# Design review: a minibinder against a DUF2283 domain-containing protein

The starting design was an 87-residue minibinder set against a DUF2283 domain-containing protein from unclassified Candidatus Micrarchaeota.

Starting binder: VSTLEERAEQVKEILRRHFPEVDDIVVEPEGEDSPVIMIKLRLKDDPDAPVGGAQRMSRESAEDEDAVYAFGRRALNRARREAKAQQ

Target, possibly one domain of the protein: MNRMQYDEDSDSLYVTISAKPAYLTAEISPRIGVDVTAEGRPVGVEILEASKVVSDLLQRKVERSEVKRLLCRINEDDAIYLNFTLGSEHAALALPKAYKSPIL

Predicted starting complex, target first:
């Protein structure tokens, strides 16, 4: 199951968590922004300079052409886990299940 | 604490510097007491594209130039994704 959209030209990767509309983007690091609902629930993740982020996760240089083959599975437990697979390599990014709502 | 107008103008100035290819930049608070600022961008090389790439950021983040740049990049990316979906 792959919920990713990758734009090689901008090296931007978007991972859809749910179909609910995004209200606000919470930046958790310079390259990683989390789209959240007004209640603070994650609905998507945008990773800028994705080849660099994936390179850091896998601790090797990953080219944009390789990011095009990246797969992502999402599971929710104590956190929301983005499980990336590239061939036989695996890495995960964990997100909180809720962010503080600026509205409530 | 800067006024909403001052903060919005700072964000707009930062976006104009970093994204000269963008034709139209709208930065406004979502309401008088809103804790967020709405950023909207139009792609310069597609005058028929709808105004898209809307992103909301916290007022606190709007004072950080690197955060503003990242939000601008994300808004532009969203506008481009929306334009592709209309094709």
């Amino acid at each position: 199951m792959n919920r990713m959209q990758y734009d090689e030209d901008s090296d931007s990767l978007y991972v859809t968590i749910s179909a609910k509309p995004a209200y606000l983007t919470a930046e958790i690091s310079p390259r990683i922004g989390v789209d959240v609902t007004a209640e603070g629930r994650p609905v998507g993740v945008e990773i800028l300079e994705a080849s660099k982020v994936v390179s850091d996760l896998l601790q090797r240089k990953v080219e944009r052409s390789e990011v095009k083959r990246l797969l992502c599975r999402i599971n929710e437990d104590d956190a929301i886990y983005l499980n990336f697979t590239l061939g036989s390599e695996h890495a995960a990014l964990a997100l909180p299940k809720a962010y503080k709502s600026p509205i409530l | 604490v800067s006024t909403l107008e001052e903060r919005a103008e700072q964000v707009k100035e930062i976006l104009r510097r970093h994204f000269p290819e963008v034709d139209d930049i709208v930065v406004e608070p979502e309401g008088e007491d809103s804790p967020v600022i709405m950023i909207k961008l139009r792609l310069k090389d597609d005058p028929d594209a709808p105004v898209g790439g809307a992103q909301r950021m916290s007022r606190e983040s709007a004072e950080d130039e690197d955060a503003v740049y990242a939000f601008g990049r994300r808004a532009l990316n969203r506008a481009r994704r929306e334009a592709k979906a209309q094709q």

The binder's third helix lay across the target's strands. R74, R78 and R81 formed salt bridges with target E27, D35 and E46, respectively, and N77 hydrogen-bonded to target S12 and E46. Alongside, R56 in the third strand paired its backbone with target T25.

All structures and outcomes here, including the effect of each substitution, came from computational prediction rather than measurement. The baseline means the best design so far, and residues belong to the binder unless marked as the target's.

## Round 1: E30T + A67V + N77Q

E30T + A67V + N77Q was predicted to be very harmful. E30 had hydrogen-bonded to target Y23, and N77 to target S12 and E46. The variant could not be placed reliably, leaving the fate of those bonds unknown. The starting design remained the baseline.

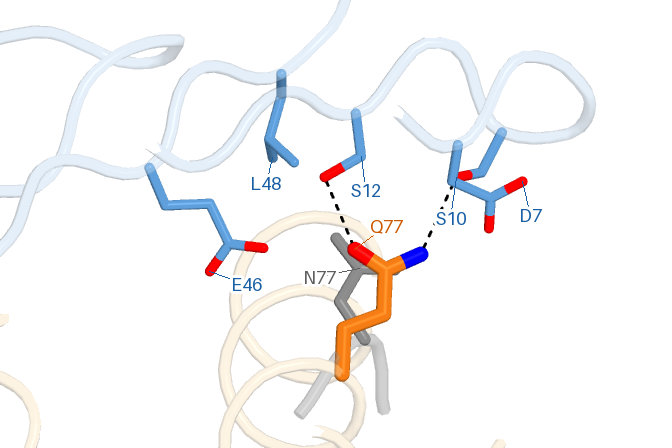
N77Q near target S12 and E46, with the old side chain gray, the new one orange and target residues blue. These views use one predicted model apiece and draw its polar contacts as dashes; a bond that most other predictions lack is treated as absent in the text.

## Round 2: A67D + A70L + F71N

A67D + A70L + F71N was expected to help and became the baseline. Where A70 had only grazed the surface, L70 rested against target P30, R31, L48 and E49. N71 gave up F71's contact with target T25, D67 found no lasting partner, and the pose shifted. Leucine plausibly covered the nonpolar patch at target P30 and L48 better, though its effect was not isolated.

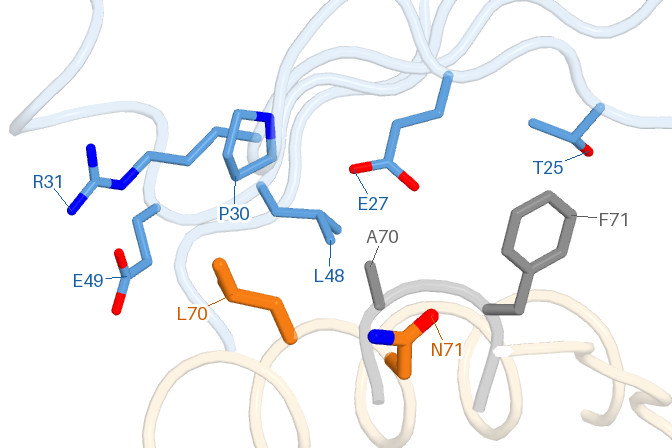
A70L + F71N with target T25, P30 and L48.

## Round 3: R80P + R81K

R80P + R81K was expected to hurt badly and was discarded. R81 had lain against target Y14 and formed salt bridges with target D35 and E46; lysine kept the charge but none of these contacts. Its shorter reach may have mattered, as may proline's tendency to disrupt helices.

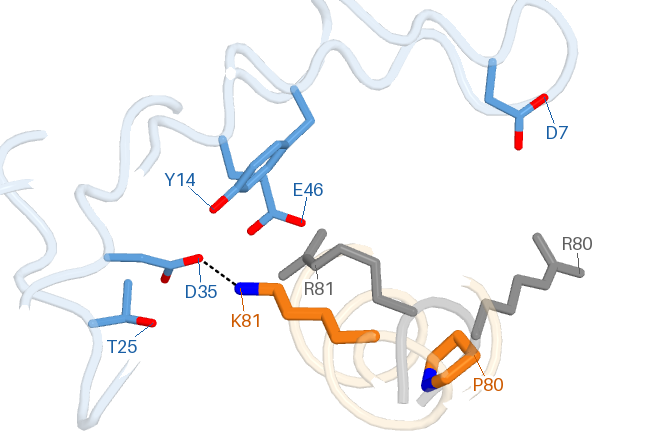
R80P + R81K with target Y14, D35 and E46.

## Round 4: L70F + R73H + R74S

Predicted to be very harmful, L70F + R73H + R74S was dropped. R74 had touched target T25 and L48 and hydrogen-bonded to the backbone of target P30, a span serine probably could not match. With no dependable pose for the variant, the cause stayed uncertain.

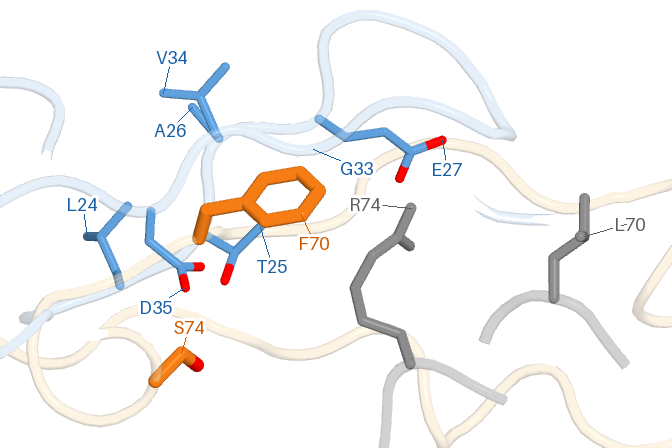
L70F + R74S laid onto the earlier pose, near target T25, E27 and G33.

## Round 5: N77R + R78D + R81K

N77R + R78D + R81K was predicted to be harmful, so the baseline stood. In a shifted pose, R77 gained a salt bridge to target E46, but K81 disengaged. D78 lost arginine's bonds to target T25 and D35 and sat near target E46, where like charges probably repelled.

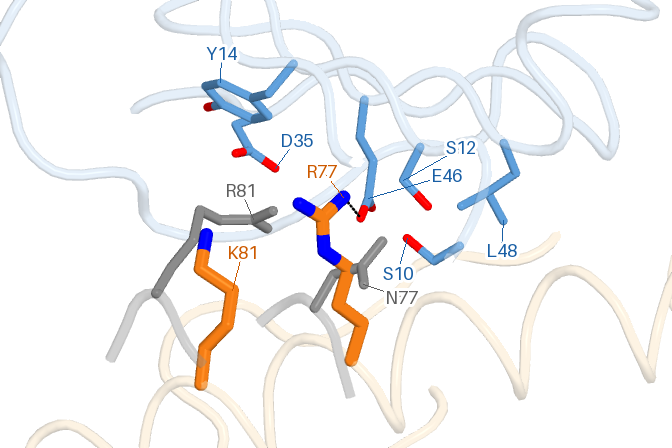
N77R + R81K with target Y14, D35 and E46.

## Round 6: L70V + R74E + R78K

L70V + R74E + R78K was expected to hurt severely and was set aside. No reliable placement emerged. Reversing a charge over an acidic surface was one plausible cause, and shortening the side chain that had covered target P30 and L48 was another.

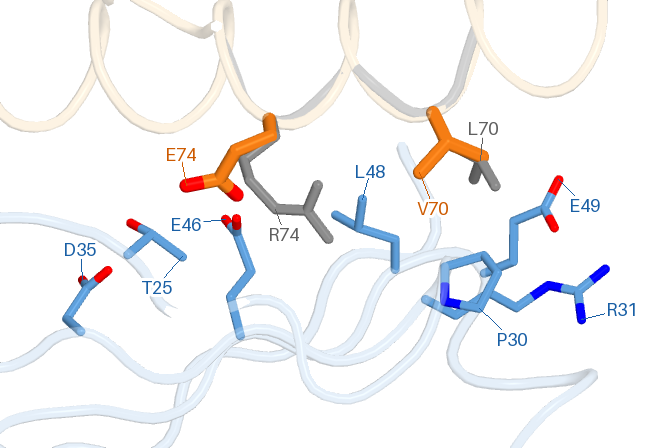
L70V + R74E laid onto the earlier pose, near target P30, E46 and L48.

## Round 7: V36M + A54R + Q55H

V36M + A54R + Q55H was predicted to be helpful and was carried forward. None of these positions had held a lasting contact in the baseline. Now R54 lay against target Y23 and L24, H55 met target T25, and the backbones of R54 and R56 bonded to that same threonine. M36 stayed unengaged. Better strand pairing apparently outweighed losses elsewhere, including N77's bond to target S12.

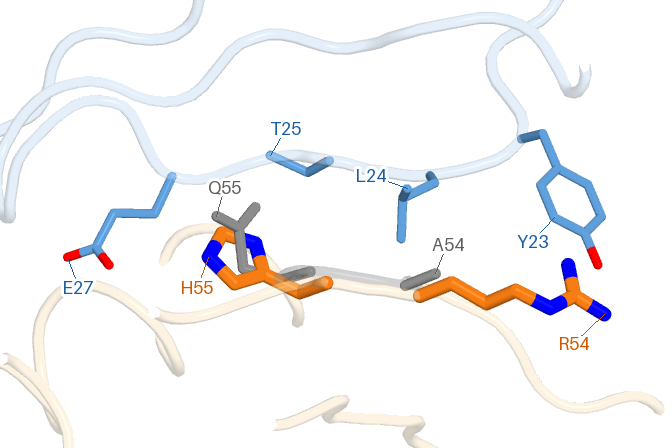
A54R + Q55H near target Y23, L24 and T25, with the old binder laid onto the new pose.

## Round 8: R54N + R56P + E82Y

Expected to hurt, R54N + R56P + E82Y was not kept. Positions 54 and 56 lost their packing and backbone bonds, and Y82 found no partner. Proline lacks the amide hydrogen used in strand pairing, which could explain the lost bonds to target T25 and E27.

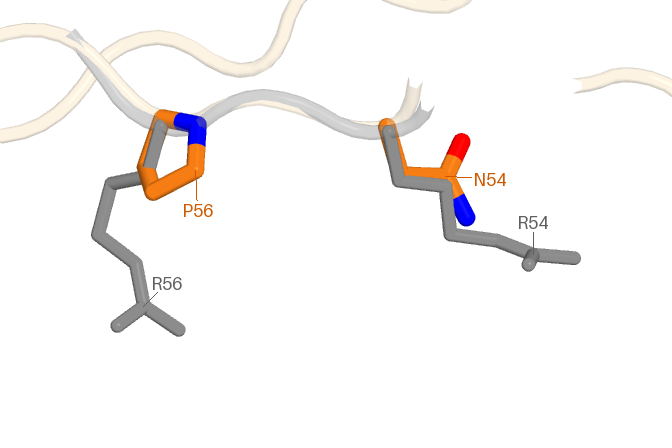
R54N + R56P with the old binder laid onto the new pose and no target residue near enough to draw.

## Round 9: L70I + R74W + R78Q

L70I + R74W + R78Q was predicted to be strongly harmful and was rejected. W74 packed broadly and bonded to the backbone of target E46, but lost arginine's bonds to the backbone of target S29 and P30. I70 only skimmed leucine's patch, and Q78 lacked the salt bridge to target D35. The added bulk seemingly could not offset these losses.

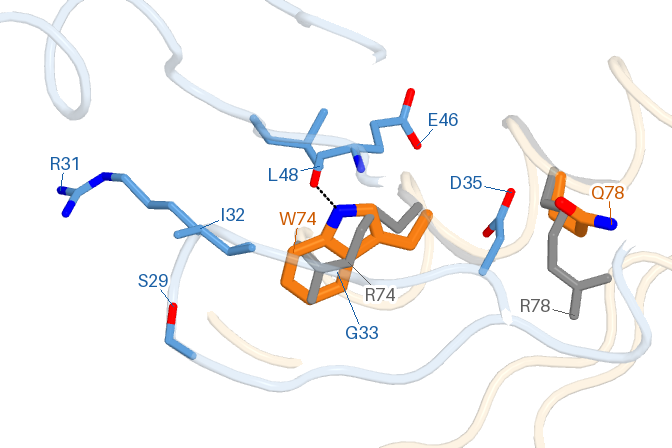
R74W + R78Q with target I32, D35 and E46.

## Round 10: M57L + S58T

M57L + S58T was expected to help, giving a new baseline. T58 preserved serine's hydrogen bonds to target E27 and added packing against it, plausibly through its extra methyl group. L57, like methionine, only brushed that residue, although a contribution through the binder's fold could not be excluded.

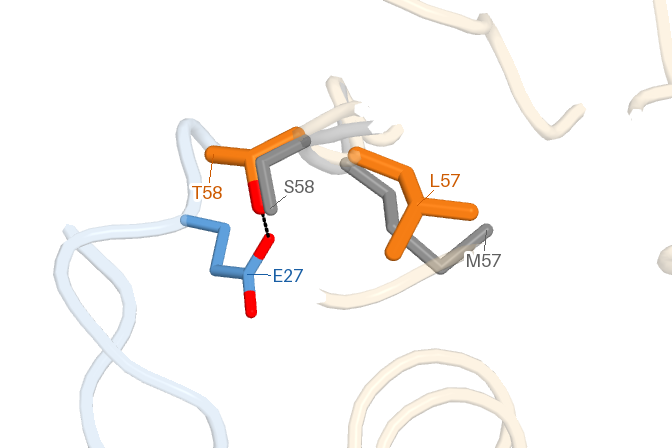
M57L + S58T beside target E27.

## Round 11: E9A + I37V + R74M

E9A + I37V + R74M was predicted to be harmful and was dropped. M74 still lay against target I32, G33 and E46 but lost the hydrogen bonds to the backbone of target S29 and P30. The other substitutions were outside the interface and might have affected the fold.

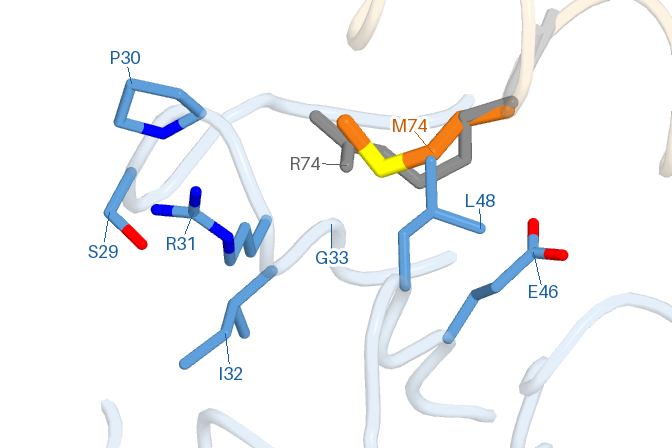
R74M with target S29, P30, I32 and E46.

## Round 12: E32P + R59V + R74M

E32P + R59V + R74M was predicted to be harmless, with no clear gain, so the baseline stayed. P32 and V59 made no lasting contact. M74 again packed without arginine's hydrogen bonds, suggesting that their loss alone did not explain round 11, or that the accompanying substitutions compensated here.

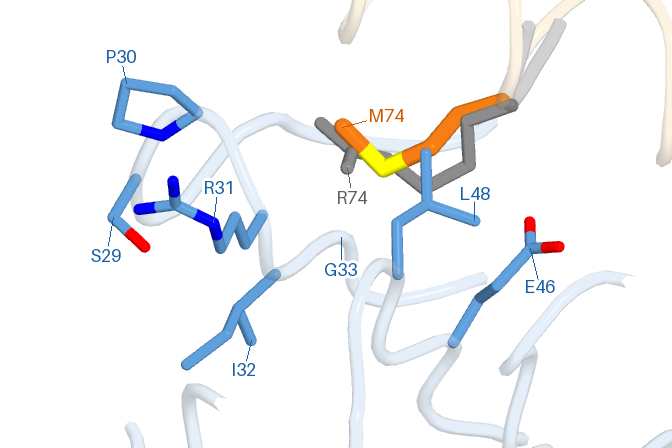
R74M with target I32, E46 and L48.

## Round 13: S61T + L70M

S61T + L70M was expected to hurt and was not adopted. T61 lost serine's bond to target E27, while M70 kept target L48 but released target P30 and E49. The pose shifted, and R54 left the target's strand. Even these conservative substitutions apparently disturbed a close fit.

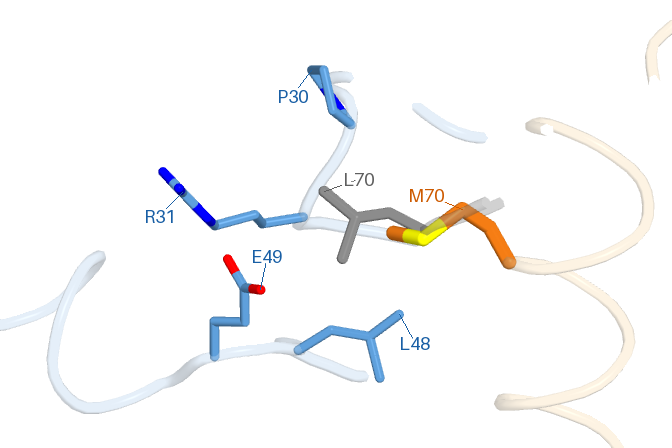
L70M with target P30, L48 and E49.

## Round 14: E30D + M36I + R74M

Predicted to be harmful, E30D + M36I + R74M left the baseline unchanged. M74 touched target I32 and L48 without hydrogen bonding, and positions 30 and 36 stayed out of contact. Given round 12, methionine could not confidently be blamed.

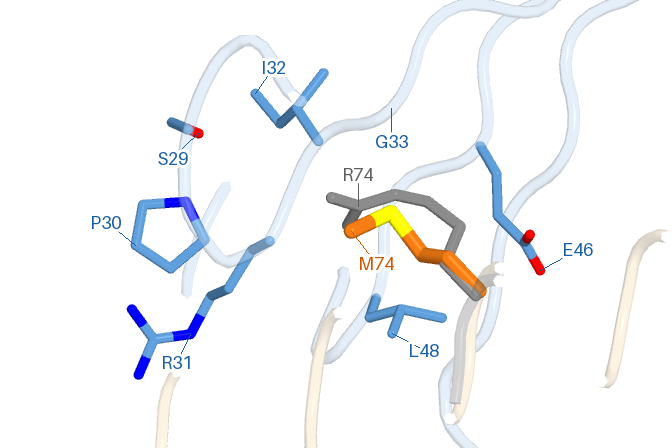
R74M with target P30, I32 and L48.

## Round 15: L4F + A49M + R78A

L4F + A49M + R78A was expected to hurt greatly and was discarded. R78 had rested on target L24 and hydrogen-bonded to target T25 and the backbone of target Y23. Alanine did none of this, the pose moved, and R54 lost its strand contacts. Since positions 4 and 49 lay outside the interface, R78A was the likeliest cause.

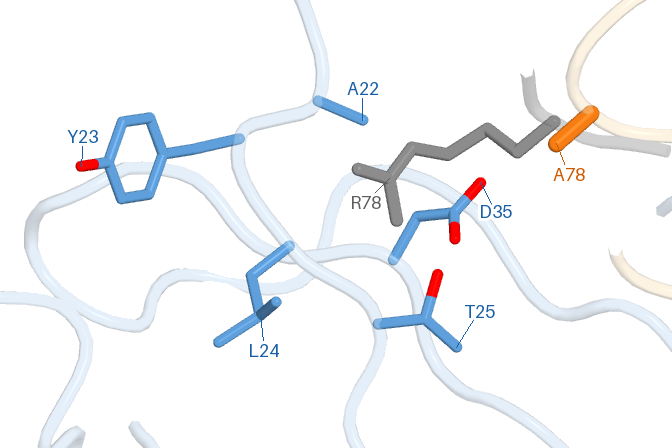
R78A with target Y23, L24 and T25.

## Round 16: R54W + R73W + R78Y

R54W + R73W + R78Y was predicted to be harmful and was set aside. W54 kept the backbone bond to target T25 but lost packing on target Y23 and L24. W73 added contact with target S10, while Y78 only grazed the surface. The rigid rings may have fitted less well than flexible arginines.

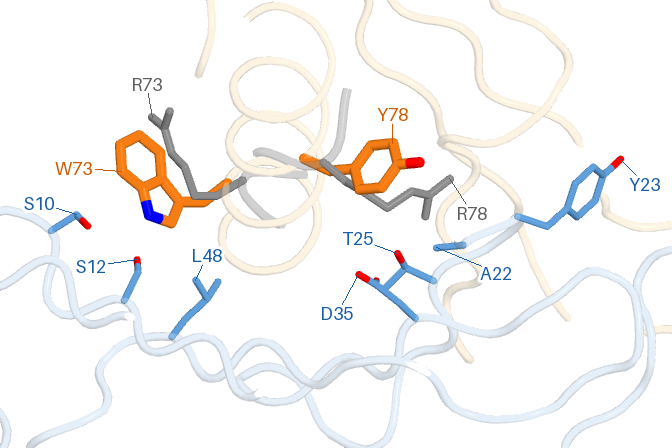
R73W + R78Y with target S10, T25, D35 and L48.

## Round 17: E30D + R80K

E30D + R80K was expected to hurt and was not kept. Neither position engaged the target before or after. T58 lost its packing against target E27, but the contacts offered no clear explanation.

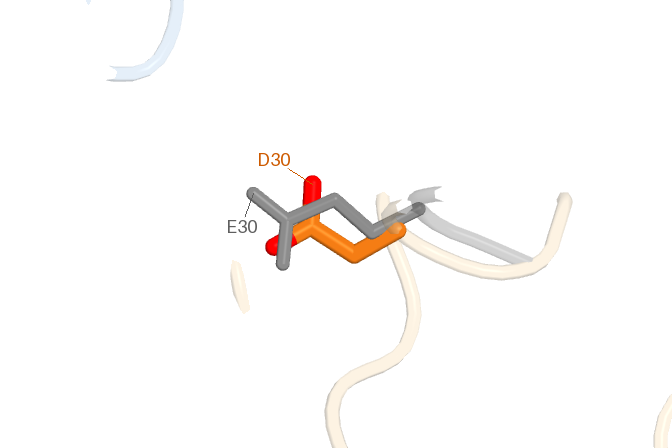
E30D, with no target residue near enough to draw.

## The best design and what the target favors

The round 10 baseline was the best overall, carrying V36M + A54R + Q55H + M57L + S58T + A67D + A70L + F71N. Its interface was confidently modelled and predicted to be far better than the starting one.

Final binder: VSTLEERAEQVKEILRRHFPEVDDIVVEPEGEDSPMIMIKLRLKDDPDAPVGGRHRLTRESAEDEDDVYLNGRRALNRARREAKAQQ

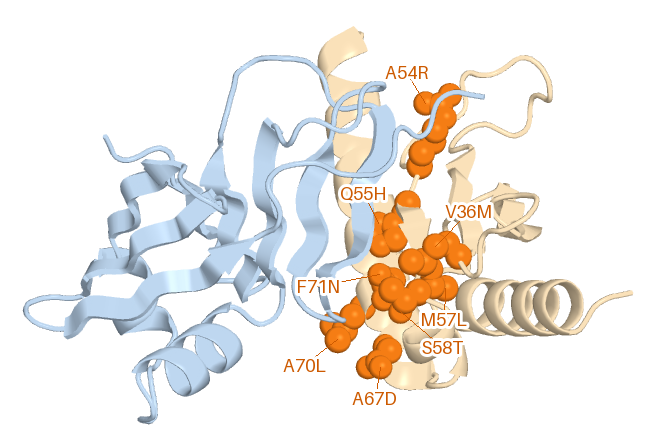
The final complex, with the target pale blue, the binder pale orange and side chains that differ from the start as orange spheres.

The predictions favored a binder that paired with the target's strand while laying an arginine-rich helix across the neighbouring surface. Substitutions always came in groups, so preferences at single positions remain inferences.

Along the strand, they favored backbone bonds from positions 54 and 56 to target T25, with R54's long side chain over target Y23 and L24 and H55 beside it. Small polar residues, T58, S61 and N71, suited target E27.

On the helix, they favored leucine at 70 over target P30 and L48, asparagine at 77 beside target E46, and the reach and hydrogen bonding of arginine at 74, 78 and 81. R74 bonded to the backbone of target S29 and P30, R78 to target Y23 and T25, and R81 to target D35 and E46. Methionine at 74 was tolerated in only one combination.

The predictions argued against proline in the pairing strand or contact helix, acidic or very small residues at 74 and 78, aromatic replacements for the interface arginines, lysine at 81, and reshaping L70.